Interviewer: The target is TusB/DsrH, a sulfur relay protein from Pasteurellaceae, and the binder is a 121-residue nanobody.

The target sequence is: MLYTLSKAQYDKQELTTLLAQLQPTDALLLWQDGVLQAVKNPQLFTNRENVVALAQDLQARNLTTTVKTISLEQAVKLTEAFYPQMSL

The starting nanobody is: EVQLVESGGGLVQPGGSLRLSCAASGFSIEDRVISWVRQAPGKGLEWIGRIVDGIIIQYNPSLKSLVTISRDNSKNTLYLQMNSLRAEDTATYYCATRSRVRRNPLDFDYWGQGTTVTVSS

Modelled complex:
Amino acid sequence: MLYTLSKAQYDKQELTTLLAQLQPTDALLLWQDGVLQAVKNPQLFTNRENVVALAQDLQARNLTTTVKTISLEQAVKLTEAFYPQMSL
Amino acid sequence: EVQLVESGGGLVQPGGSLRLSCAASGFSIEDRVISWVRQAPGKGLEWIGRIVDGIIIQYNPSLKSLVTISRDNSKNTLYLQMNSLRAEDTATYYCATRSRVRRNPLDFDYWGQGTTVTVSS
């Protein structure tokens, strides 16, 4: 399953629970305002190969992160490759 | 026509290392889900890991410390590096593919013929 985070604010406990429940075949995409989570809670995403952030949304917000970034073209491929998806 | 050809299997001593290759034809490895799977003699299929459209690499947690998946897009080839091999890693190793990610990591449209790895003294 692909999970997408698009909101600027999330309950930290809810994020921690989501990340603990990810299966090895799941992925997490941070995009839109959701890229703020990579900056607000960087320790939650450290060493997570299945977590990616949309580079253009980071650039638009003048943000930097150690989370793996992907292009818009790659994000489209990722959303087409996974089924089902869940927006949070 | 979609084809996958595994190679690089053989006899290796316990503690040794081996790199397997999966040469793909009929599709780009950047456009499909390609997995490594193994089957020990008399056992069921075990998912090792996969690459999703060349973007994300995912591993079975029980094997993650022992294996590394990589690719060479110019050769359209996926690799499985295995280290610190034990007798229990004796198996036939397959690469397998499909167009989309499914919840069952063993649900594939196409399979290679397999390459056999034997870990023995």
């Amino acid at each position: 399953m692909l999970y997408t985070l698009s909101k600027a604010q999330y309950d930290k406990q809810e994020l921690t629970t989501l990340l603990a429940q990810l299966q090895p075949t799941d992925a997490l995409l941070l995009w839109q305002d959701g890229v703020l989570q990579a900056v607000k809670n960087p320790q939650l995403f450290t060493n997570r190969e299945n977590v990616v952030a949309l580079a253009q949304d980071l650039q638009a917000r003048n943000l930097t992160t150690t989370v793996k970034t992907i292009s818009l073209e790659q994000a489209v491929k990722l959303t087409e490759a996974f089924y089902p998806q869940m927006s949070l | 026509e979609v084809q996958l050809v595994e190679s690089g299997g053989g006899l290796v001593q316990p503690g040794g290392s081996l790199r397997l290759s999966c040469a793909a034809s009929g599709f780009s490895i950047e456009d499909r889900v390609i997995s490594w799977v193994r089957q020990a003699p008399g056992k069921g299929l075990e998912w090792i890991g996969r690459i999703v459209d060349g973007i994300i690499i995912q591993y079975n947690p029980s094997l993650k410390s022992l294996v590394t998946i990589s690719r060479d897009n110019s050769k359209n080839t996926l690799y499985l590096q295995m280290n610190s091999l034990r007798a229990e890693d004796t198996a036939t190793y397959y690469c397998a593919t499909r167009s989309r990610v499914r919840r069952n990591p063993l649900d594939f449209d196409y399979w290679g013929q397999g390459t056999t790895v034997t870990v023995s003294s």

Where is the site?

Designer: It spans a helical stretch of the target from Gln74 to Ala81, its strand residues Ala27 and Val52, and nearby loops. Numbering runs sequentially along each chain, with no antibody scheme, and residues are the binder's unless I assign them to the target. Every structure and outcome here is a computed prediction, not an experimental result.

Interviewer: The starting design has no reliable pose, so Asp53 in CDR2 has no defined partners. Any binding penalty from D53V?

Designer: None; it's a large predicted bonus. Val53 rests against target Lys77, Leu78 and Ala81, a largely nonpolar surface that probably suits valine better than a carboxylate. This mutant becomes the template, the best design so far, on which further mutants are built and judged.

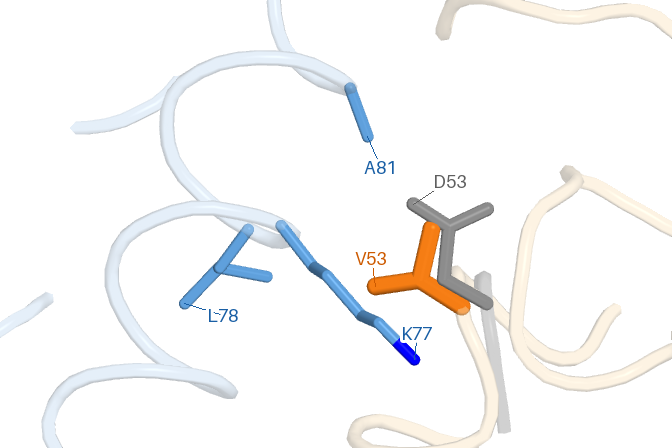
D53V beside target Lys77, Leu78 and Ala81, with the old side chain gray, the new one orange and target residues blue. Here and below, any dashes link polar atoms that lie close in one sampled model; some don't hold up in repeat predictions, and the text doesn't count them.

Interviewer: Arg103 in CDR3 has no steady partner. Would R103E be expected to bind less well than the template?

Designer: No, comparable binding is predicted, and the template stays. Glu103 only grazes target Tyr83, so its charge seems to matter little.

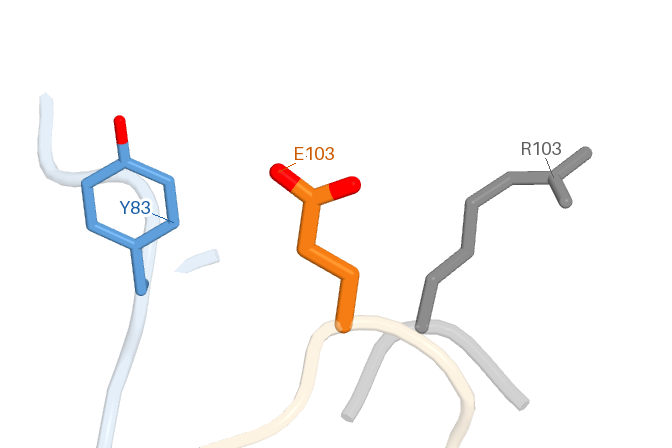
R103E near target Tyr83, with the old binder laid onto the new pose.

Interviewer: Arg100, also in CDR3, leans on target Ala81. What happens to binding with R100E?

Designer: It likely stays put, and arginine remains. Glu100 brushes target Glu80, Ala81 and Tyr83, suggesting that arginine's closer packing is dispensable.

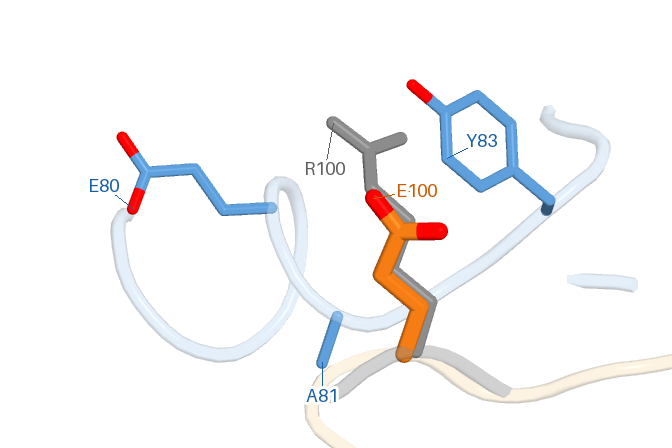
R100E with target Glu80, Ala81 and Tyr83.

Interviewer: Neighboring Val101 shares a backbone hydrogen bond with target Ala81 and touches target Phe82. Is V101I expected to increase affinity?

Designer: No real change is expected, so valine stays. Isoleucine keeps both contacts, plausibly because it shares valine's beta-branched shape.

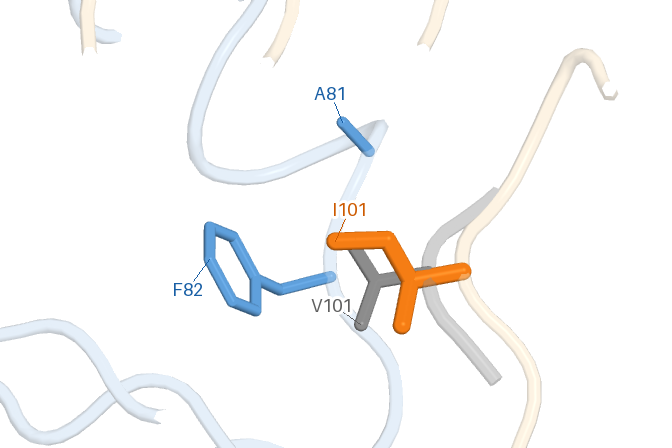
V101I with target Ala81 and Phe82.

Interviewer: Gln58 in CDR2 touches target Thr25 and Asn50 and hydrogen-bonds to the backbone of target Asp26. Any penalty from Q58N?

Designer: None; a bonus is predicted, and Q58N joins the template. The shorter amide bonds to the backbones of both target Pro24 and Asp26. It may let CDR2 settle closer, since Ile56 now reaches target Ala27 and Ile57 gains a backbone hydrogen bond with target Glu49.

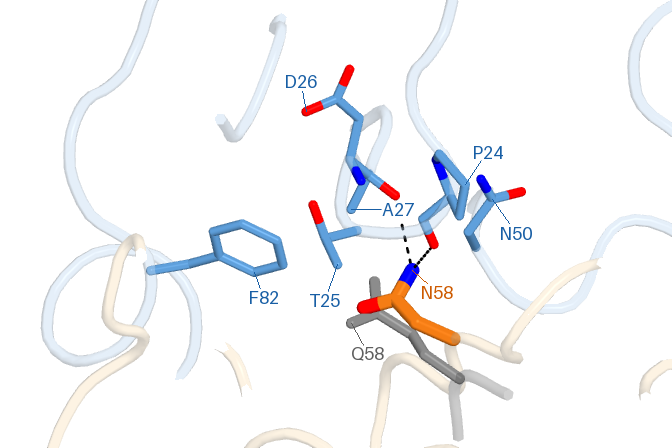
Q58N with target Pro24, Thr25, Asp26 and Asn50.

Interviewer: In CDR2, Val52 touches target Phe82, Val53 meets target Lys77 and Leu78, and Asn58 holds the target's Pro24 loop. Would weaker binding be expected from V52I, V53A and N58Q together?

Designer: Yes, much weaker binding is predicted, with no dependable pose. N58Q undoes a gain and alanine offers less packing surface, but the blame can't be apportioned.

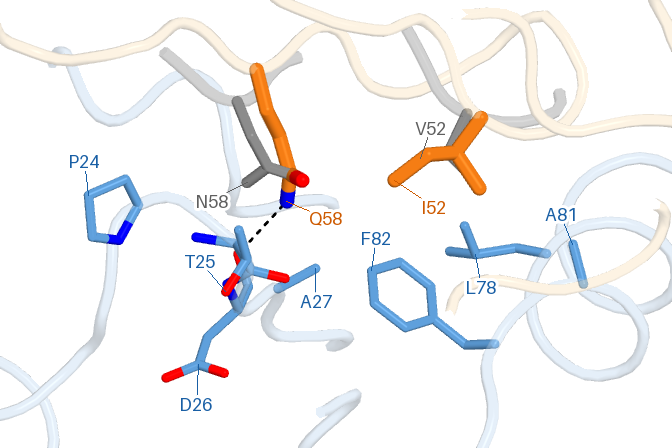
N58Q and V52I with target Pro24, Thr25, Asp26 and Phe82.

Interviewer: Glu30 in CDR1 grazes target Lys77. What happens when E30D accompanies V53A and N58Q?

Designer: Binding likely goes down sharply. Ala53 still meets target Lys77 but misses target Leu78, and the contacts that Ile56 and Ile57 gain alongside Asn58 disappear. Both losses may contribute.

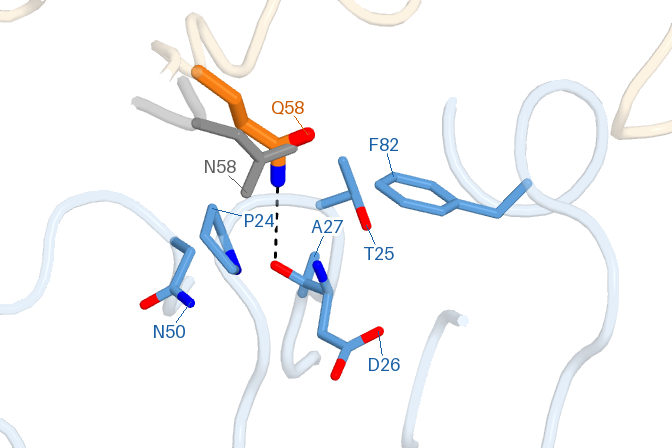
N58Q with target Pro24, Thr25, Asp26 and Ala27.

Interviewer: Tyr59 in CDR2 hydrogen-bonds to target Glu49, while Asn58 and Val101 bond to target backbone. Any penalty from N58Q, Y59A and V101A?

Designer: Yes, a large predicted penalty. Gln58 keeps the loop hydrogen bonds, but Ala59 and Ile57 let go of target Glu49, and Ala101 lacks the bond to target Ala81. The interface seems to loosen in separate places, with no single substitution isolated.

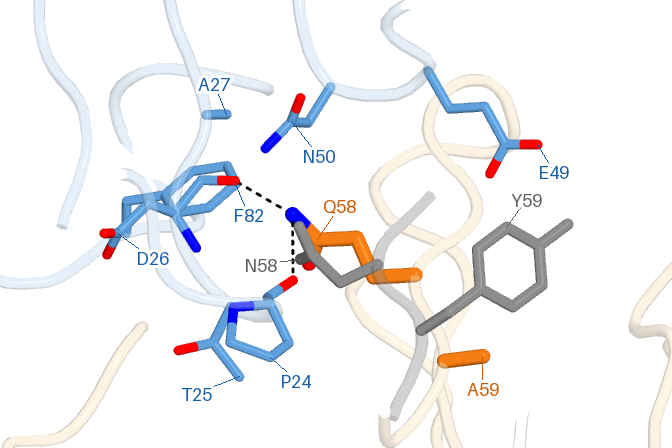
N58Q and Y59A with target Pro24, Asp26 and Glu49.

Interviewer: Val53 sits against target Lys77 and Leu78. Is V53W expected to increase affinity?

Designer: No; a steep decrease is expected, and no credible pose emerges. Tryptophan is probably too bulky to lie against this helix, so being hydrophobic isn't enough.

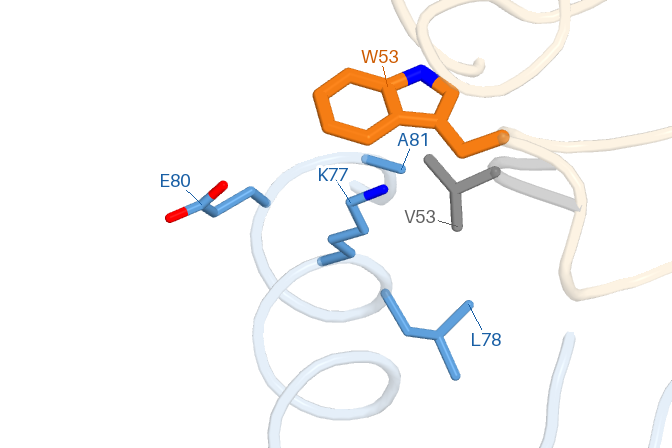
V53W with target Lys77, Leu78, Glu80 and Ala81.

Interviewer: Ile56 in CDR2 nestles among target Ala27, Asn50, Val52 and Leu78. The binder's own Val52 meets target Phe82, and Tyr59 meets target Glu49. Any penalty from V52W, I56L and Y59H?

Designer: Yes, a heavy one is predicted, and the mutant has no settled pose. Crowding by tryptophan is plausible, though nothing separates it from the other substitutions.

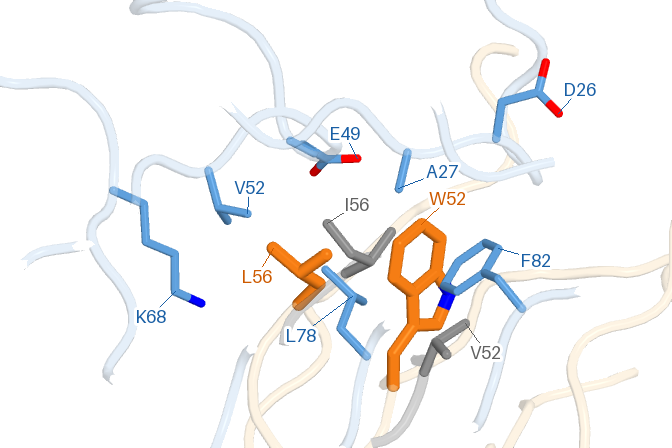
I56L and V52W with target Ala27, Val52, Leu78 and Phe82.

Interviewer: Arg50 in CDR2 hydrogen-bonds to the backbone of target Thr25. Would weaker binding be expected from R50H, with I56L in that nonpolar cluster and Y59V beside target Glu49?

Designer: Yes, weaker binding is predicted. Leu56 keeps the cluster and adds target Phe82, but His50 touches target Thr25 without bonding, and Val59 finds no steady partner. The missing polar contacts may explain it.

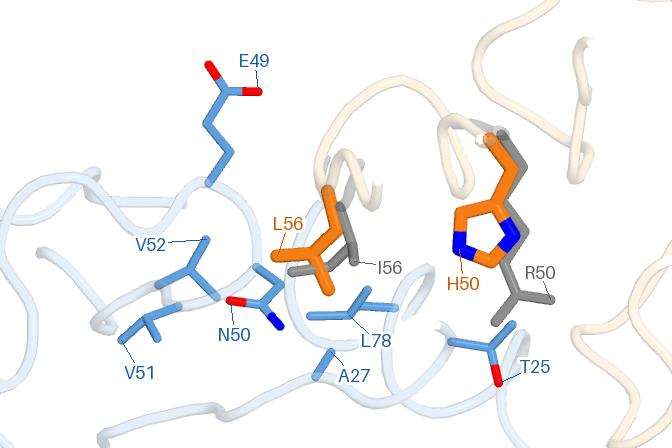
I56L and R50H with target Thr25, Ala27, Asn50 and Leu78.

Interviewer: Ile55 in CDR2 lies against target Val52, Gln74 and Leu78, and its backbone bonds to target Lys68. What happens with I55Q?

Designer: Binding likely falls a long way. Gln55 keeps the backbone bond but trades those packing partners for target Ile70. A polar amide probably covers this greasy patch poorly.

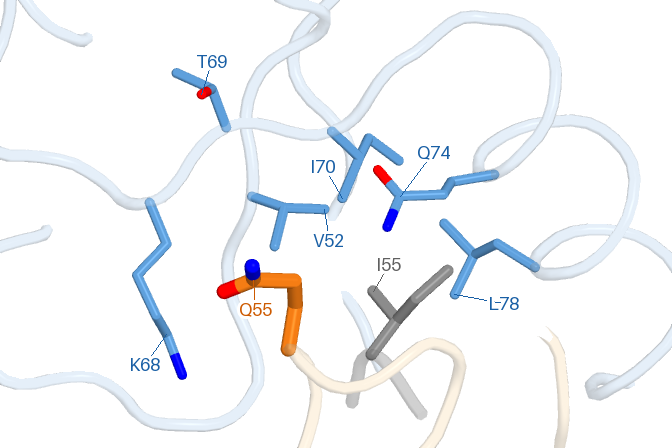
I55Q with target Val52, Lys68, Ile70, Gln74 and Leu78.

Interviewer: Asp31 in CDR1 forms a salt bridge with target Lys77, Tyr59 bonds to target Glu49, and Val101 to target Ala81. Are D31Y, Y59K and V101L expected to increase affinity?

Designer: No; a decrease is expected. Tyr31 lies along the helix without the salt bridge, and Leu101 loses the backbone bond and target Phe82. Lys59 gains a salt bridge to target Glu49 and a backbone bond with target Pro24, apparently too little to compensate.

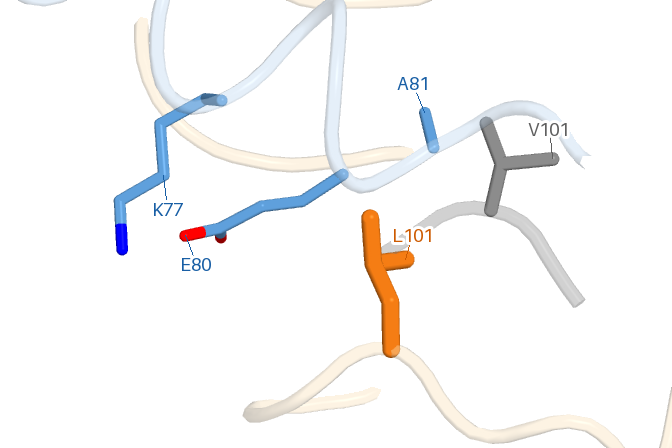
V101L near target Lys77, Glu80 and Ala81, with the old binder laid onto the new pose.

Interviewer: Ile57 in CDR2 touches target Glu49 and pairs with its backbone, Ile56 fills its cluster, and Glu30 skims target Lys77. Any penalty from E30D, I56V and I57L?

Designer: Yes, a severe predicted penalty. The pose shifts: Val56 leaves the cluster for a backbone bond to target Lys68, Leu57 makes only glancing contacts, and Val52 parts from target Phe82. Losing the backbone pairing may let CDR2 slip.

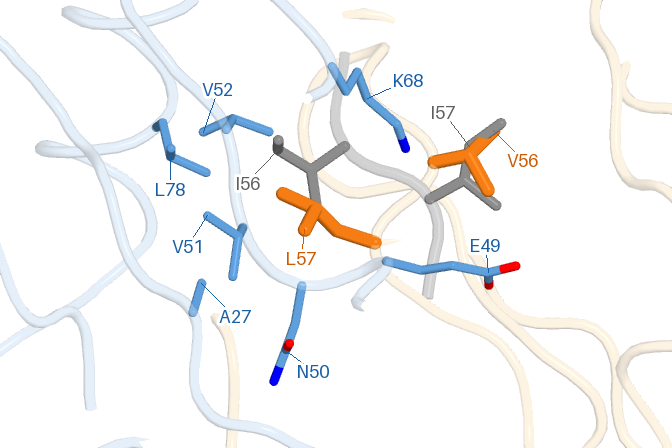
I56V and I57L near target Ala27, Glu49, Asn50 and Lys68, with the old binder laid onto the new pose.

Interviewer: Back to Ile55, on target Val52, Gln74 and Leu78. Would I55F be expected to bind less well?

Designer: Yes, far weaker binding is predicted. Phe55 keeps those partners and adds target Ile70, so its own contacts don't explain the drop. Arg50 and Tyr59 lose some packing, hinting that the ring displaces the rest of CDR2.

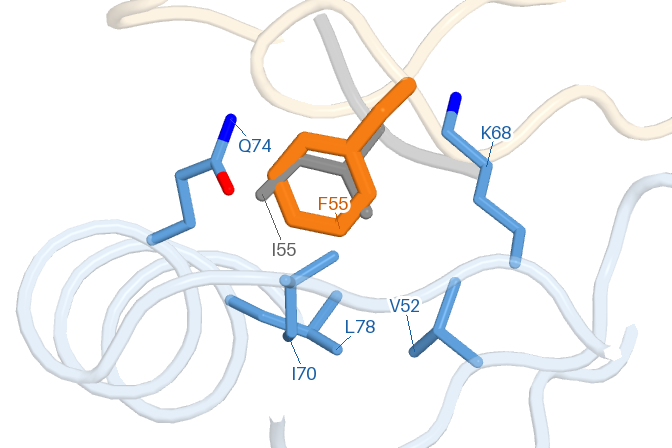
I55F with target Val52, Ile70, Gln74 and Leu78.

Interviewer: Glu30 is near target Lys77, Asn58 bonds to target Pro24 and Asp26, and Tyr59 to target Glu49. What happens with E30Q, N58S and Y59H?

Designer: Binding likely goes down. His59 still bonds to target Glu49, but Ser58 holds only target Pro24, Ile56 loses some packing, and Ile57 loses its backbone bond. Serine may be too short, though it isn't changed alone.

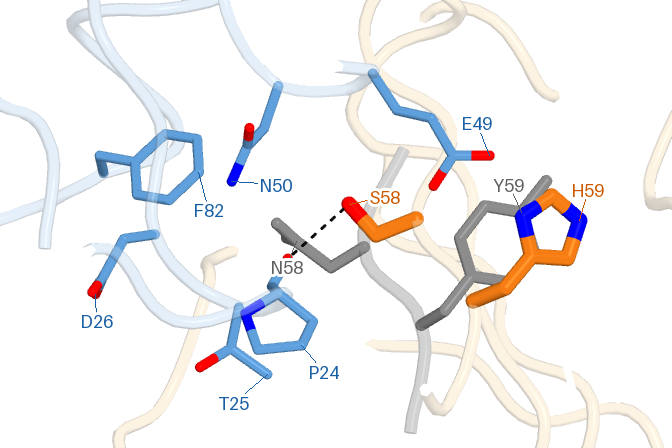
N58S and Y59H with target Pro24, Asp26 and Glu49.

Interviewer: Val101 bonds to target Ala81 and touches target Phe82. Is V101L alone expected to increase affinity?

Designer: No; a large decrease is expected. Leu101 keeps both contacts, while Tyr59 and Arg100 lose packing, which hardly explains so big a drop. Since isoleucine is tolerated on an earlier template, beta-branching may matter here.

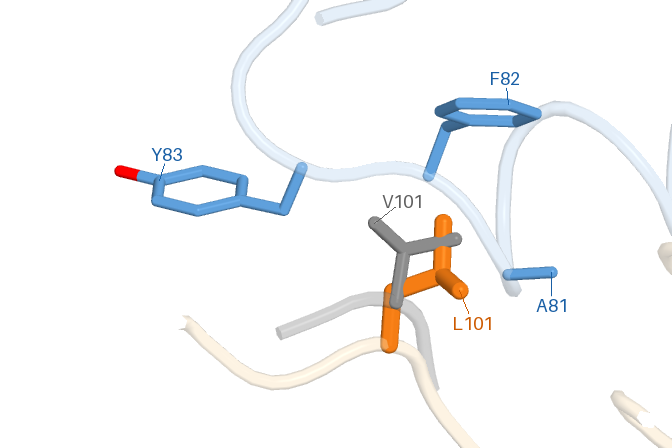
V101L with target Ala81, Phe82 and Tyr83.

Interviewer: Ile56 sits among target Ala27, Asn50, Val52 and Leu78. Any penalty from I56K?

Designer: Yes, a large one is predicted, and no trustworthy pose remains. Burying a charge among mostly nonpolar neighbors is probably too costly.

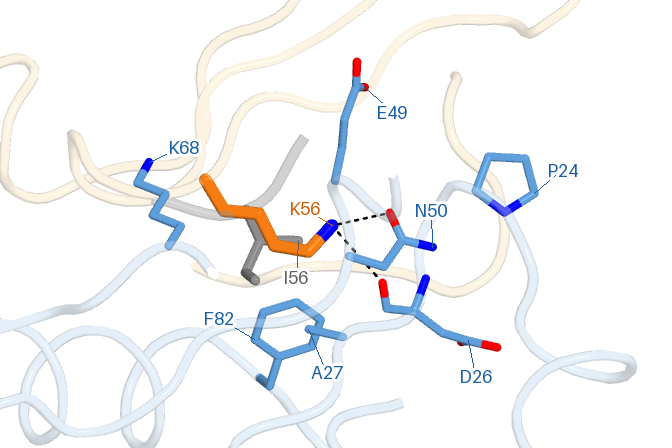
I56K with target Ala27, Glu49, Asn50 and Phe82.

Interviewer: Again, Glu30 skims target Lys77, Ile56 fills that cluster, and Ile57 pairs with target Glu49. Would weaker binding be expected from E30D, I56V and I57K?

Designer: No; better binding is predicted, and all three enter the template. Lys57 keeps the backbone bond and adds a salt bridge to target Glu49. Val56 retains target Ala27, Asn50 and Leu78, while Asp30 stays peripheral. The E30D, I56V, I57L mutant differs only at position 57, so lysine is favored over leucine there, probably through that charge pairing.

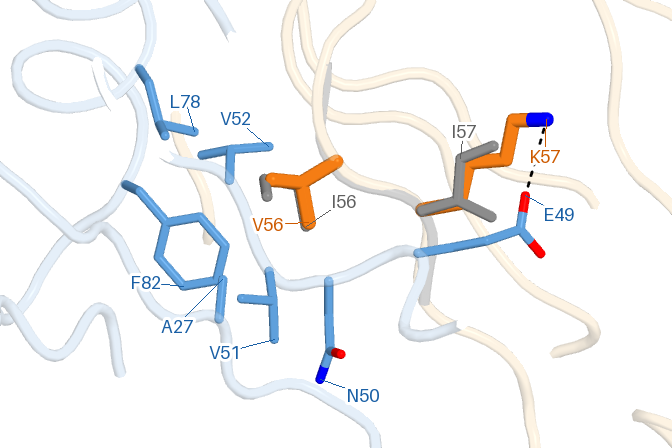
I56V and I57K with target Ala27, Glu49, Asn50 and Leu78.

Interviewer: Which design comes out best overall?

Designer: That one, carrying E30D, D53V, I56V, I57K and Q58N. It is predicted to bind far better than the start, with a confidently modelled interface.

Its sequence is: EVQLVESGGGLVQPGGSLRLSCAASGFSIDDRVISWVRQAPGKGLEWIGRIVVGIVKNYNPSLKSLVTISRDNSKNTLYLQMNSLRAEDTATYYCATRSRVRRNPLDFDYWGQGTTVTVSS

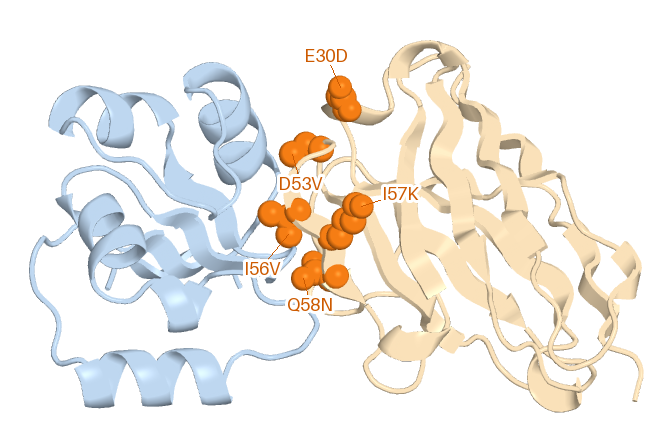
The whole final complex, with the target pale blue, the binder pale orange and side chains that differ from the start as orange spheres.

Interviewer: So what does this target want from a binder?

Designer: The predictions favor an interface carried by CDR2, with modest, branched hydrophobic side chains at its center. Val53, Ile55 and valine or isoleucine at 56 surround target Leu78, while the binder's Val52 and a beta-branched residue at 101 in CDR3 cover target Phe82.

Around that center, they favor polar groups of matching length and charge: asparagine at 58 for the backbone of target Pro24 and Asp26, and lysine at 57 for target Glu49. Asp31, Arg50 and Tyr59 look worth keeping, though they are only ever replaced alongside other residues. Charge at 100 and 103 seems to matter little.

They disfavor aspartate at 53, glutamine at 55 and lysine at 56, as well as aromatic bulk at 53 or 55. Even conservative swaps need care, since leucine at 101, or at 57 in place of lysine, sharply weakens predicted binding.